The target was a bacterial PIN domain-containing protein.

Target sequence: MLVWWHFCYHLGMRIVVDTNVFVGACLGNGSARQVIAACLRGQCTPVMGTALFLEYEDVLSRSTLFRTGCLSVEEREELFDIFLGCCEWTRIYYGWRPNSPDAGDDHLIELAIAAAARCVVSRNQRDLKRLELRFPSLAIVTPEQLLDGLREG

Starting binder sequence: NEALRRRLQEIYDEYIGKIRAAMKDPDATALTLFKLARAGYREMFEAYKKAGDRRLFEEGLDDFMDTFYPLLRKHKREQPEGDREVIRRAR

The predicted pose of the binder on its target:
């Protein structure tokens, strides 16, 4: 079933961008870069919350992940700041959080639900797919799938 | 935990104050404000590392960001030219 086609794609729709997509953008991955660019242009509104933000900070501090990329530490921090400037901040209230043995795996879904996001953009679909069944109005998409949904002339 | 709560409040007050002051500078851009916010939340994280209370740290960070983002949106509405240049450089 093509679940994502049941959502009305619209300008400024809220999305959750997985950390691995932002890392890919820093490393020069074309689709990942285009997702970030779409956010910067206002085509999508990325949402951010404490758990995801701390994951971004942790991952971006690991210089070994970026040895093959063209961006310096300073350039990656600047890109992240610019990206954060396009985000909407969403607080996750304690009573809403699922009781998962690995709550860290759930943080993208928690943020998406709290922010009423239309989709989560991630390349690591396996870990998120088992949670998709509980939230049928939320799509888990790759960068390419998001871009296809946004591609309209 | 009480010491962490007081320290987080001190950081919040200091950096929100710096951000509000920076918004009065006609040369300040959204990136200028984010650099101040980054300094603030990094100090909050350092305080958390000493005390180890992650929940209290997350609440403090959320309070800080809940105050910061409305200020950022106001600044972007009042100075959209600076934001456009930053976005162009990011592509």
């Amino acid at each position: 079933m093509l679940v994502w086609w049941h959502f009305c794609y619209h300008l400024g729709m809220r999305i959750v961008v997985d950390t691995n997509v932002f890392v890919g953008a820093c490393l020069g991955n074309g689709s990942a870069r285009q997702v970030i660019a779409a956010c910067l242009r206002g085509q999508c509104t990325p949402v951010m919350g404490t758990a995801l933000f701390l994951e971004y900070e942790d991952v971006l501090s690991r210089s070994t992940l970026f040895r093959t990329g063209c961006l310096s530490v300073e350039e990656r921090e600047e890109l992240f700041d610019i990206f954060l400037g396009c985000c909407e901040w969403t607080r996750i209230y304690y009573g809403w959080r699922p009781n998962s043995p690995d709550a860290g795996d759930d943080h993208l879904i928690e943020l998406a639900i709290a922010a009423a996001a239309r989709c989560v953009v991630s390349r690591n679909q396996r870990d998120l797919k088992r949670l998709e069944l509980r939230f049928p109005s939320l799509a888990i998409v790759t960068p390419e799938q998001l871009l296809d949904g946004l591609r309209e002339g | 935990n009480e010491a962490l709560r007081r320290r987080l409040q001190e950081i919040y007050d200091e950096y929100i104050g710096k951000i509000r002051a920076a918004m009065k500078d006609p040369d300040a851009t959204a990136l200028t404000l984010f650099k101040l916010a980054r300094a603030g939340y990094r100090e909050m994280f350092e305080a958390y590392k000493k005390a180890g209370d992650r929940r209290l740290f997350e609440e403090g960070l959320d309070d800080f960001m809940d105050t910061f983002y409305p200020l950022l949106r106001k600044h972007k509405r009042e100075q959209p030219e600076g934001d456009r240049e930053v976005i162009r450089r990011a592509r």

Every structure and binding outcome described here was computed rather than measured.

## Design 1: position 55

The edit put tryptophan in place of binder Arg55, which lay against target Tyr94 from helix 3. The model suggested that this left affinity about where it was. Tryptophan met the same tyrosine, apparently with no added benefit, and was not kept.

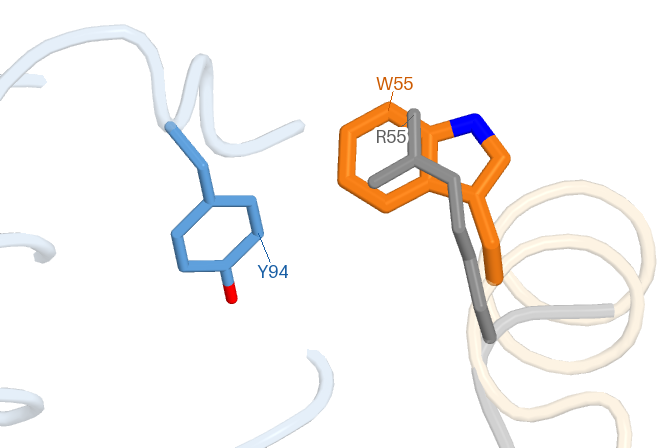
Tryptophan (orange) in place of binder Arg55 (gray), with target Tyr94 (blue). Dashes in these pictures mark polar contacts in a single prediction; the text goes by what most predictions agree on, which may be fewer bonds.

## Design 2: positions 57 and 89

The binder received tryptophan in place of Phe57 (helix 3), which touched target Leu54, and aspartate in place of Arg89 (helix 4), which paired with target Glu78. The edits seemed to hurt predicted binding and were dropped. Trp57 reached target Thr50 as well as Leu54, but the Glu78 salt bridge disappeared, as did binder Asp62's hydrogen bond to Thr50. Either the added bulk or the reversed charge could have been responsible.

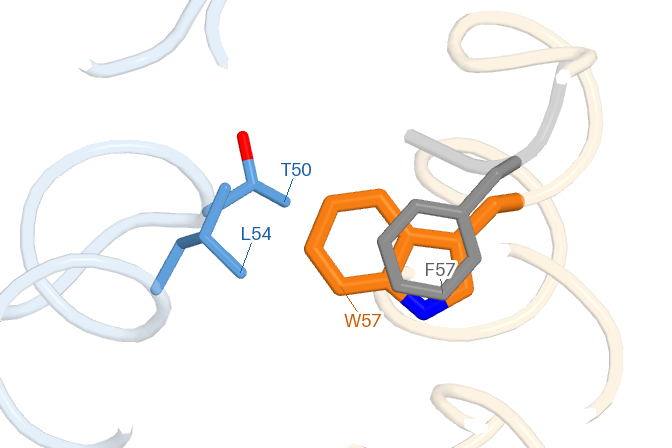
Tryptophan in place of binder Phe57, with target Thr50 and Leu54.

## Design 3: position 61

Phenylalanine went in place of binder Leu61, a helix 3 residue resting on target Phe53 and Leu54. Given this edit, the binder was expected to bind worse, so leucine stayed. The ring touched target Thr50, Phe53 and Trp89 but left Leu54, and may have been too bulky for the site.

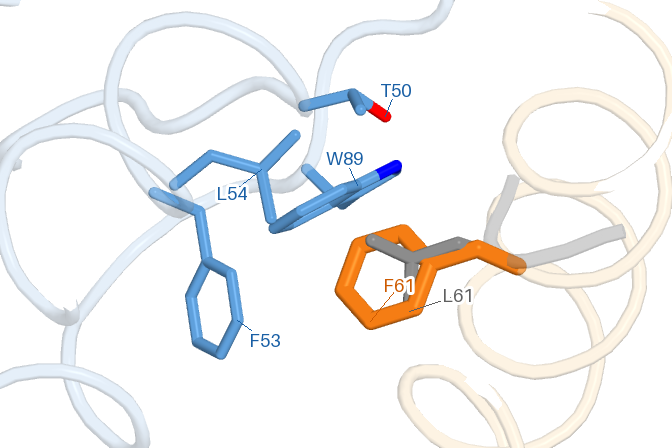
Phenylalanine in place of binder Leu61, with target Thr50, Phe53, Leu54 and Trp89.

## Design 4: position 62

This design had threonine in place of binder Asp62 (helix 3), which hydrogen-bonded to target Thr50 and Trp89 and touched target Arg91. The predicted call was greatly reduced binding, and the edit was discarded. Threonine lost the Trp89 bond while keeping the other contacts. That bond, or a negative charge beside the arginine, probably mattered.

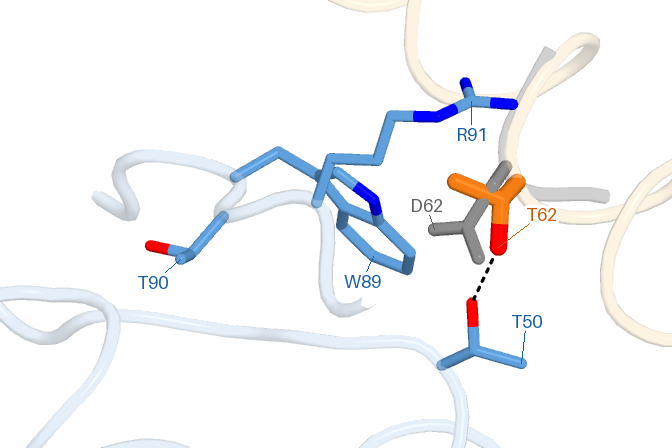
Threonine in place of binder Asp62, with target Thr50, Trp89 and Arg91.

## Design 5: position 55

Valine went in place of binder Arg55, the neighbor of target Tyr94. Modelled affinity remained level with the best design so far, and arginine stayed. Valine only grazed the tyrosine, suggesting that this contact contributed little.

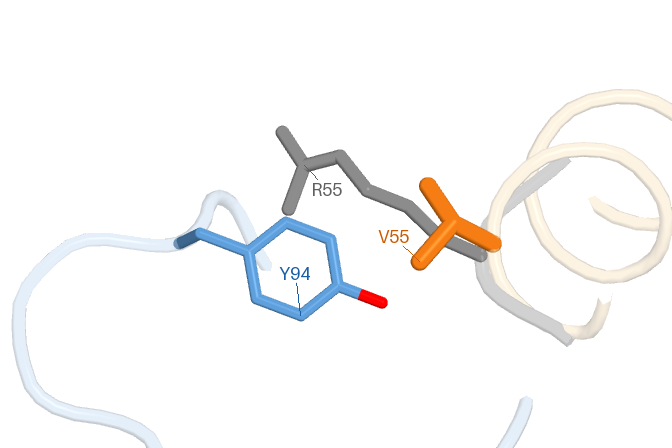
Valine in place of binder Arg55, with target Tyr94.

## Design 6: position 61

The edit put asparagine in place of binder Leu61, which contacted target Phe53 and Leu54. It seemed to do little to predicted binding and was not kept. Asparagine traded those contacts for a hydrogen bond to target Thr50, while binder Arg38 picked up target Phe53, Glu77 and Phe80. Gains and losses may have balanced.

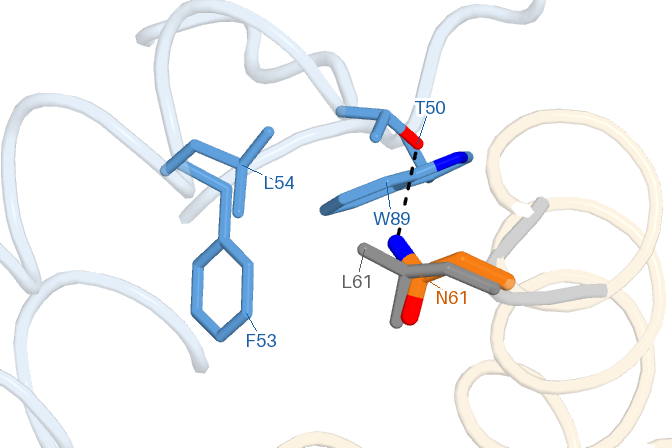
Asparagine in place of binder Leu61, with target Thr50, Phe53, Leu54 and Trp89.

## Design 7: position 86

Isoleucine went in place of binder Val86, which sat against target Ile82 from helix 4. With this edit, the binder was expected to bind much as before, so valine stayed. Isoleucine touched the same residue, and its extra carbon found no new partner.

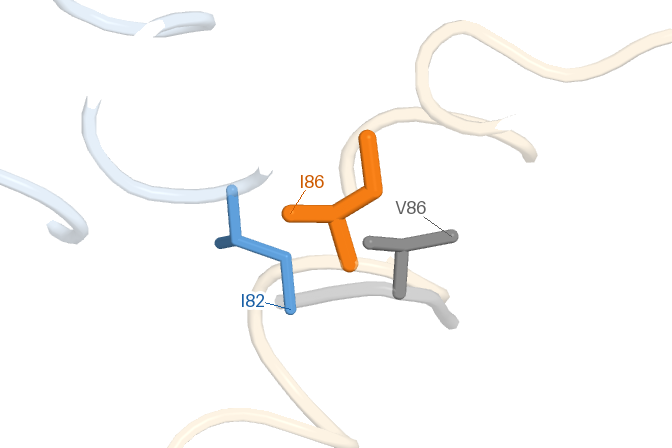
Isoleucine in place of binder Val86, with target Ile82.

## Design 8: position 57

This design had aspartate in place of binder Phe57, whose ring leaned on target Leu54. The prediction was much weaker binding, and the edit was dropped. Aspartate made no lasting target contact, and binder Tyr41 lost its hold on target Glu57. A short, charged side chain was probably a poor cover for the hydrophobic leucine.

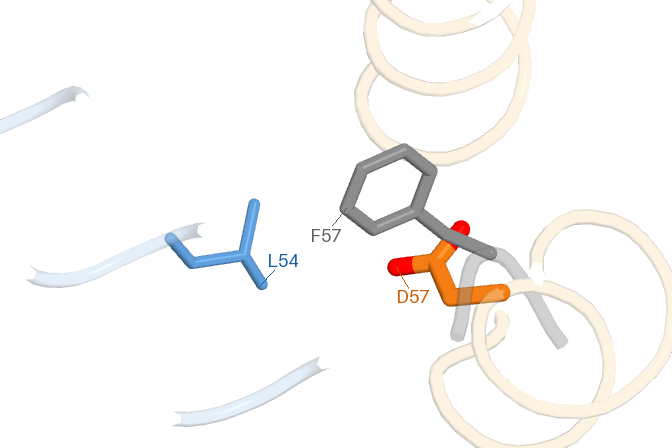
Aspartate in place of binder Phe57, with target Leu54.

## Design 9: position 69

Lysine went in place of binder Tyr69 (helix 3), which lay against target Leu84 and Trp89 and hydrogen-bonded to the Leu84 backbone. The model suggested far lower affinity, so tyrosine stayed. Lysine bonded to the backbone of target Leu84, Gly85 and Cys87, but the ring's packing was gone and the binder shifted on the target. Hydrogen bonds apparently could not replace that nonpolar surface.

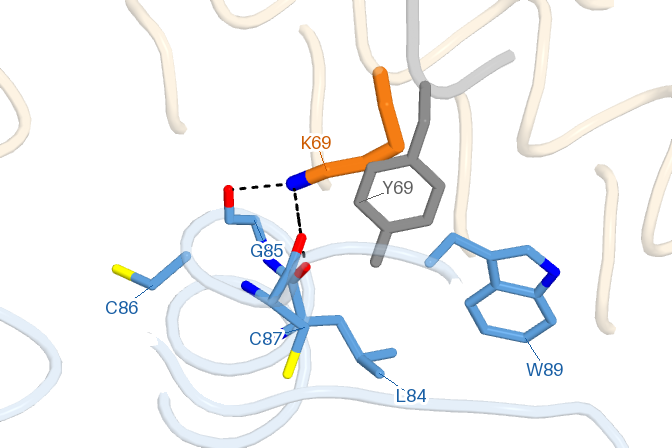
Lysine in place of binder Tyr69, with target Leu84, Gly85, Cys87 and Trp89.

## Design 10: position 91

The edit put leucine in place of the binder's own Arg91, its last residue, which only brushed target Arg33. It seemed to help predicted binding, and this became the best design so far. Leucine settled against target Ala37, Leu40 and Arg41, and binder Ile87 also reached Leu40. A nonpolar side chain likely suited this patch better than a positive one near two target arginines.

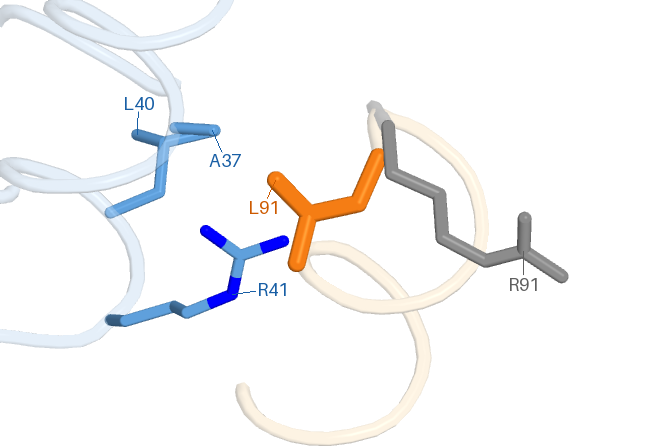
Leucine in place of binder Arg91, with target Ala37, Leu40 and Arg41.

## Design 11: positions 62 and 90

The binder received glycine in place of Asp62, the hydrogen-bond partner of target Thr50 and Trp89, and arginine in place of Ala90 (helix 4), which lightly touched target Leu40 and Ile82. Given both, it was expected to bind far worse, and neither was kept. Glycine lost both bonds, while Arg90 touched target Glu75 and formed a salt bridge with Glu78. Design 4 made the loss of aspartate the likelier cause, though these edits were not separated.

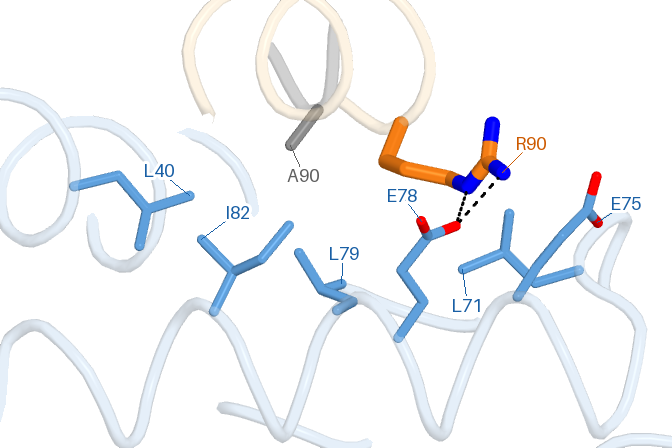
Arginine in place of binder Ala90, with target Leu40, Glu75, Glu78 and Ile82.

## Design 12: position 69

This design had tryptophan in place of binder Tyr69, which bonded to the target's Leu84 backbone and touched its Trp89. The predicted call was a large drop in binding, and the edit was discarded. The new ring contacted target Leu84, Cys87 and Trp89 without the hydrogen bond. It may have been too large, though the contacts alone did not explain the drop.

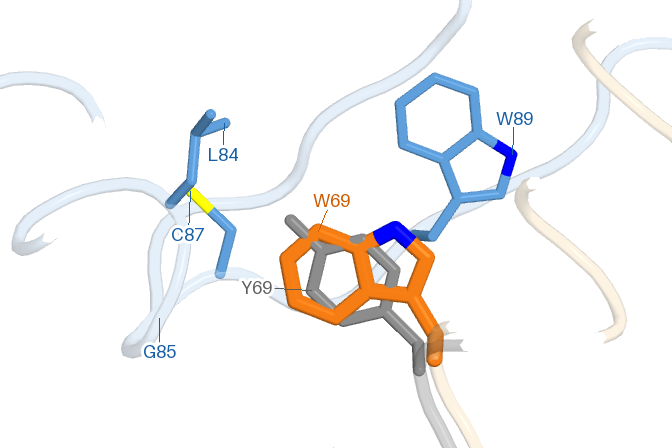
Tryptophan in place of binder Tyr69, with target Leu84, Cys87 and Trp89.

## Design 13: positions 66 and 69

Binder helix 3 received alanine in place of Asp66, which formed a salt bridge with target Arg91, and phenylalanine in place of Tyr69, which met target Trp89 and the Leu84 backbone. The model suggested higher affinity, and both edits joined Leu91 in the best design so far.

Ala66 rested against target Arg91, which now paired with binder Asp62. Phe69 touched target Leu84, Cys87 and Trp89, as tryptophan had, so a single ring may simply have fitted better. Neither edit could be credited alone.

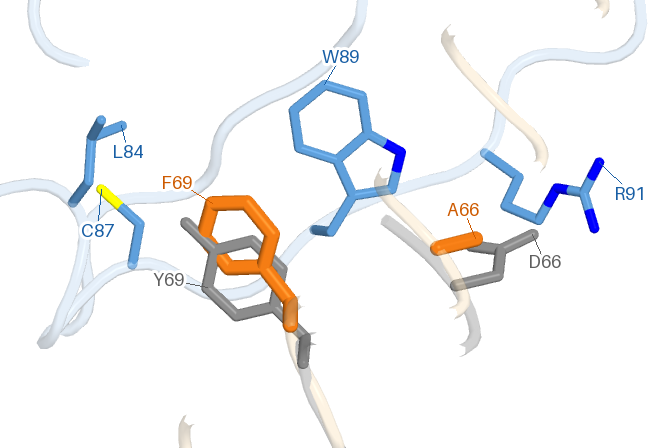
Phenylalanine in place of binder Tyr69 and alanine in place of Asp66, with target Leu84, Cys87, Trp89 and Arg91.

## Design 14: position 34

Valine went in place of binder Phe34 (helix 2), which covered target Asp81, Leu84 and Gly85. The edit seemed to improve predicted binding and was carried forward. Valine kept the first two contacts, and binder Leu72 took up Gly85. Binder Lys35 gained a salt bridge to target Asp81, and binder Arg38 reached target Leu84. The smaller side chain probably made room for these neighbors.

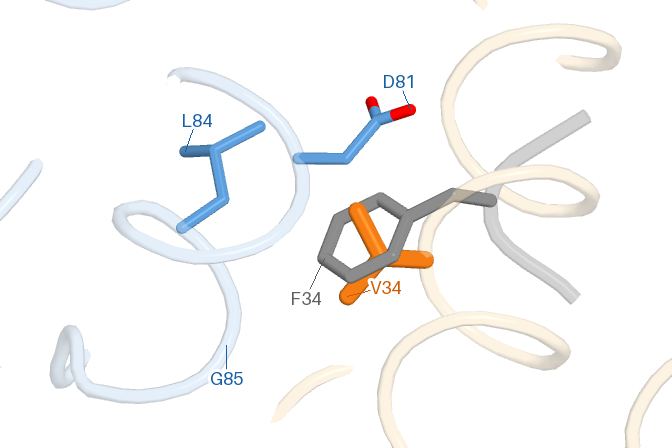
Valine in place of binder Phe34, with target Asp81, Leu84 and Gly85.

## Design 15: position 76

The edit put methionine in place of binder Lys76 (helix 3), which hydrogen-bonded to the backbone of target Gly85. With it, the binder was expected to bind about as well, and lysine stayed. Methionine only skimmed target Tyr9 and Gly85, but binder Arg73 bonded to the target backbone at Gly85 and Cys87, perhaps compensating.

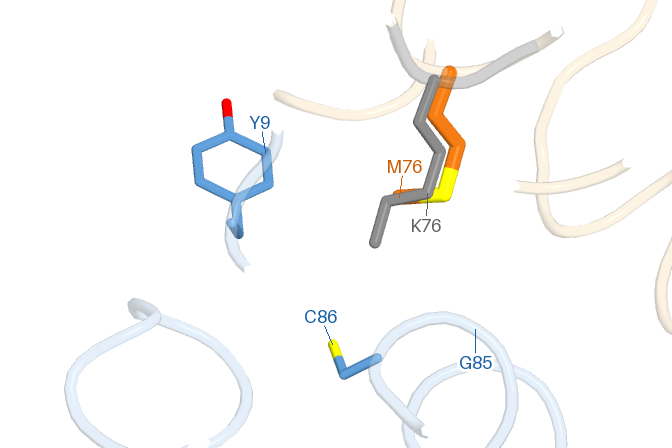
Methionine in place of binder Lys76, with target Tyr9, Gly85 and Cys86.

## Design 16: position 31

This design had tyrosine in place of binder Leu31 (helix 2), which lay along target Glu78 and Asp81. The prediction was essentially unchanged binding, and the edit was not kept. Tyrosine held both contacts and added target Ile82, apparently for little net gain.

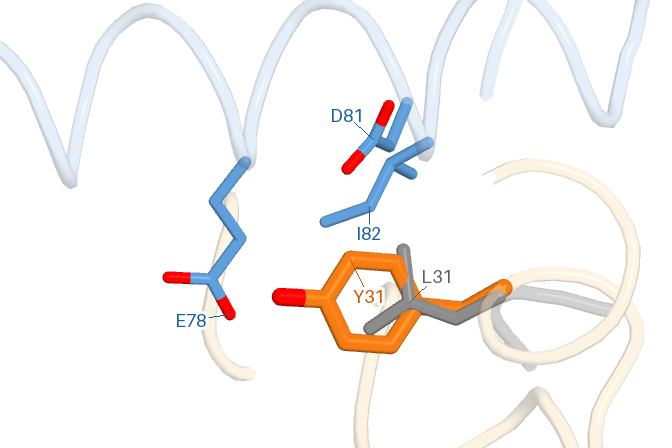
Tyrosine in place of binder Leu31, with target Glu78, Asp81 and Ile82.

## The resulting binder

Design 14 was the best overall and was predicted to bind far better than the start, with a confidently modelled interface. It carried valine in place of Phe34, alanine in place of Asp66, phenylalanine in place of Tyr69 and leucine in place of Arg91.

Final sequence: NEALRRRLQEIYDEYIGKIRAAMKDPDATALTLVKLARAGYREMFEAYKKAGDRRLFEEGLDDFMATFFPLLRKHKREQPEGDREVIRRAL

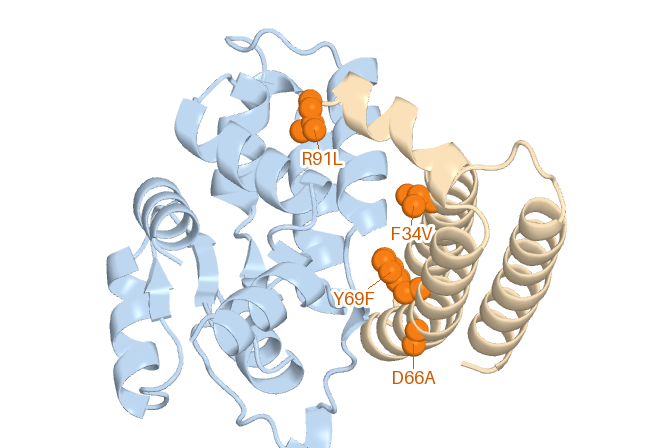
The final complex, with the target pale blue, the binder pale orange and the side chains that differ from the start as orange spheres.

## What the target wanted

On binder helix 3, the predictions favored aspartate at 62, bonding to target Thr50, Trp89 and Arg91. They also favored phenylalanine at 57 against target Leu54, and a single aromatic ring at 69 against target Leu84 and Trp89, best as phenylalanine together with alanine at 66. On helix 2, they preferred the smaller valine at 34, with binder Lys35 and Arg38 pairing with the target's acidic residues. At the binder's end, they favored leucine at 91 against target Ala37 and Leu40.

Binder positions 31, 55, 76 and 86 tolerated the edits tried without predicted gain, as did 61 with asparagine. The predictions argued against threonine at 62, aspartate at 57, phenylalanine at 61, and lysine or tryptophan at 69. Two pairs were also disfavored: tryptophan at 57 with aspartate at 89, and glycine at 62 with arginine at 90.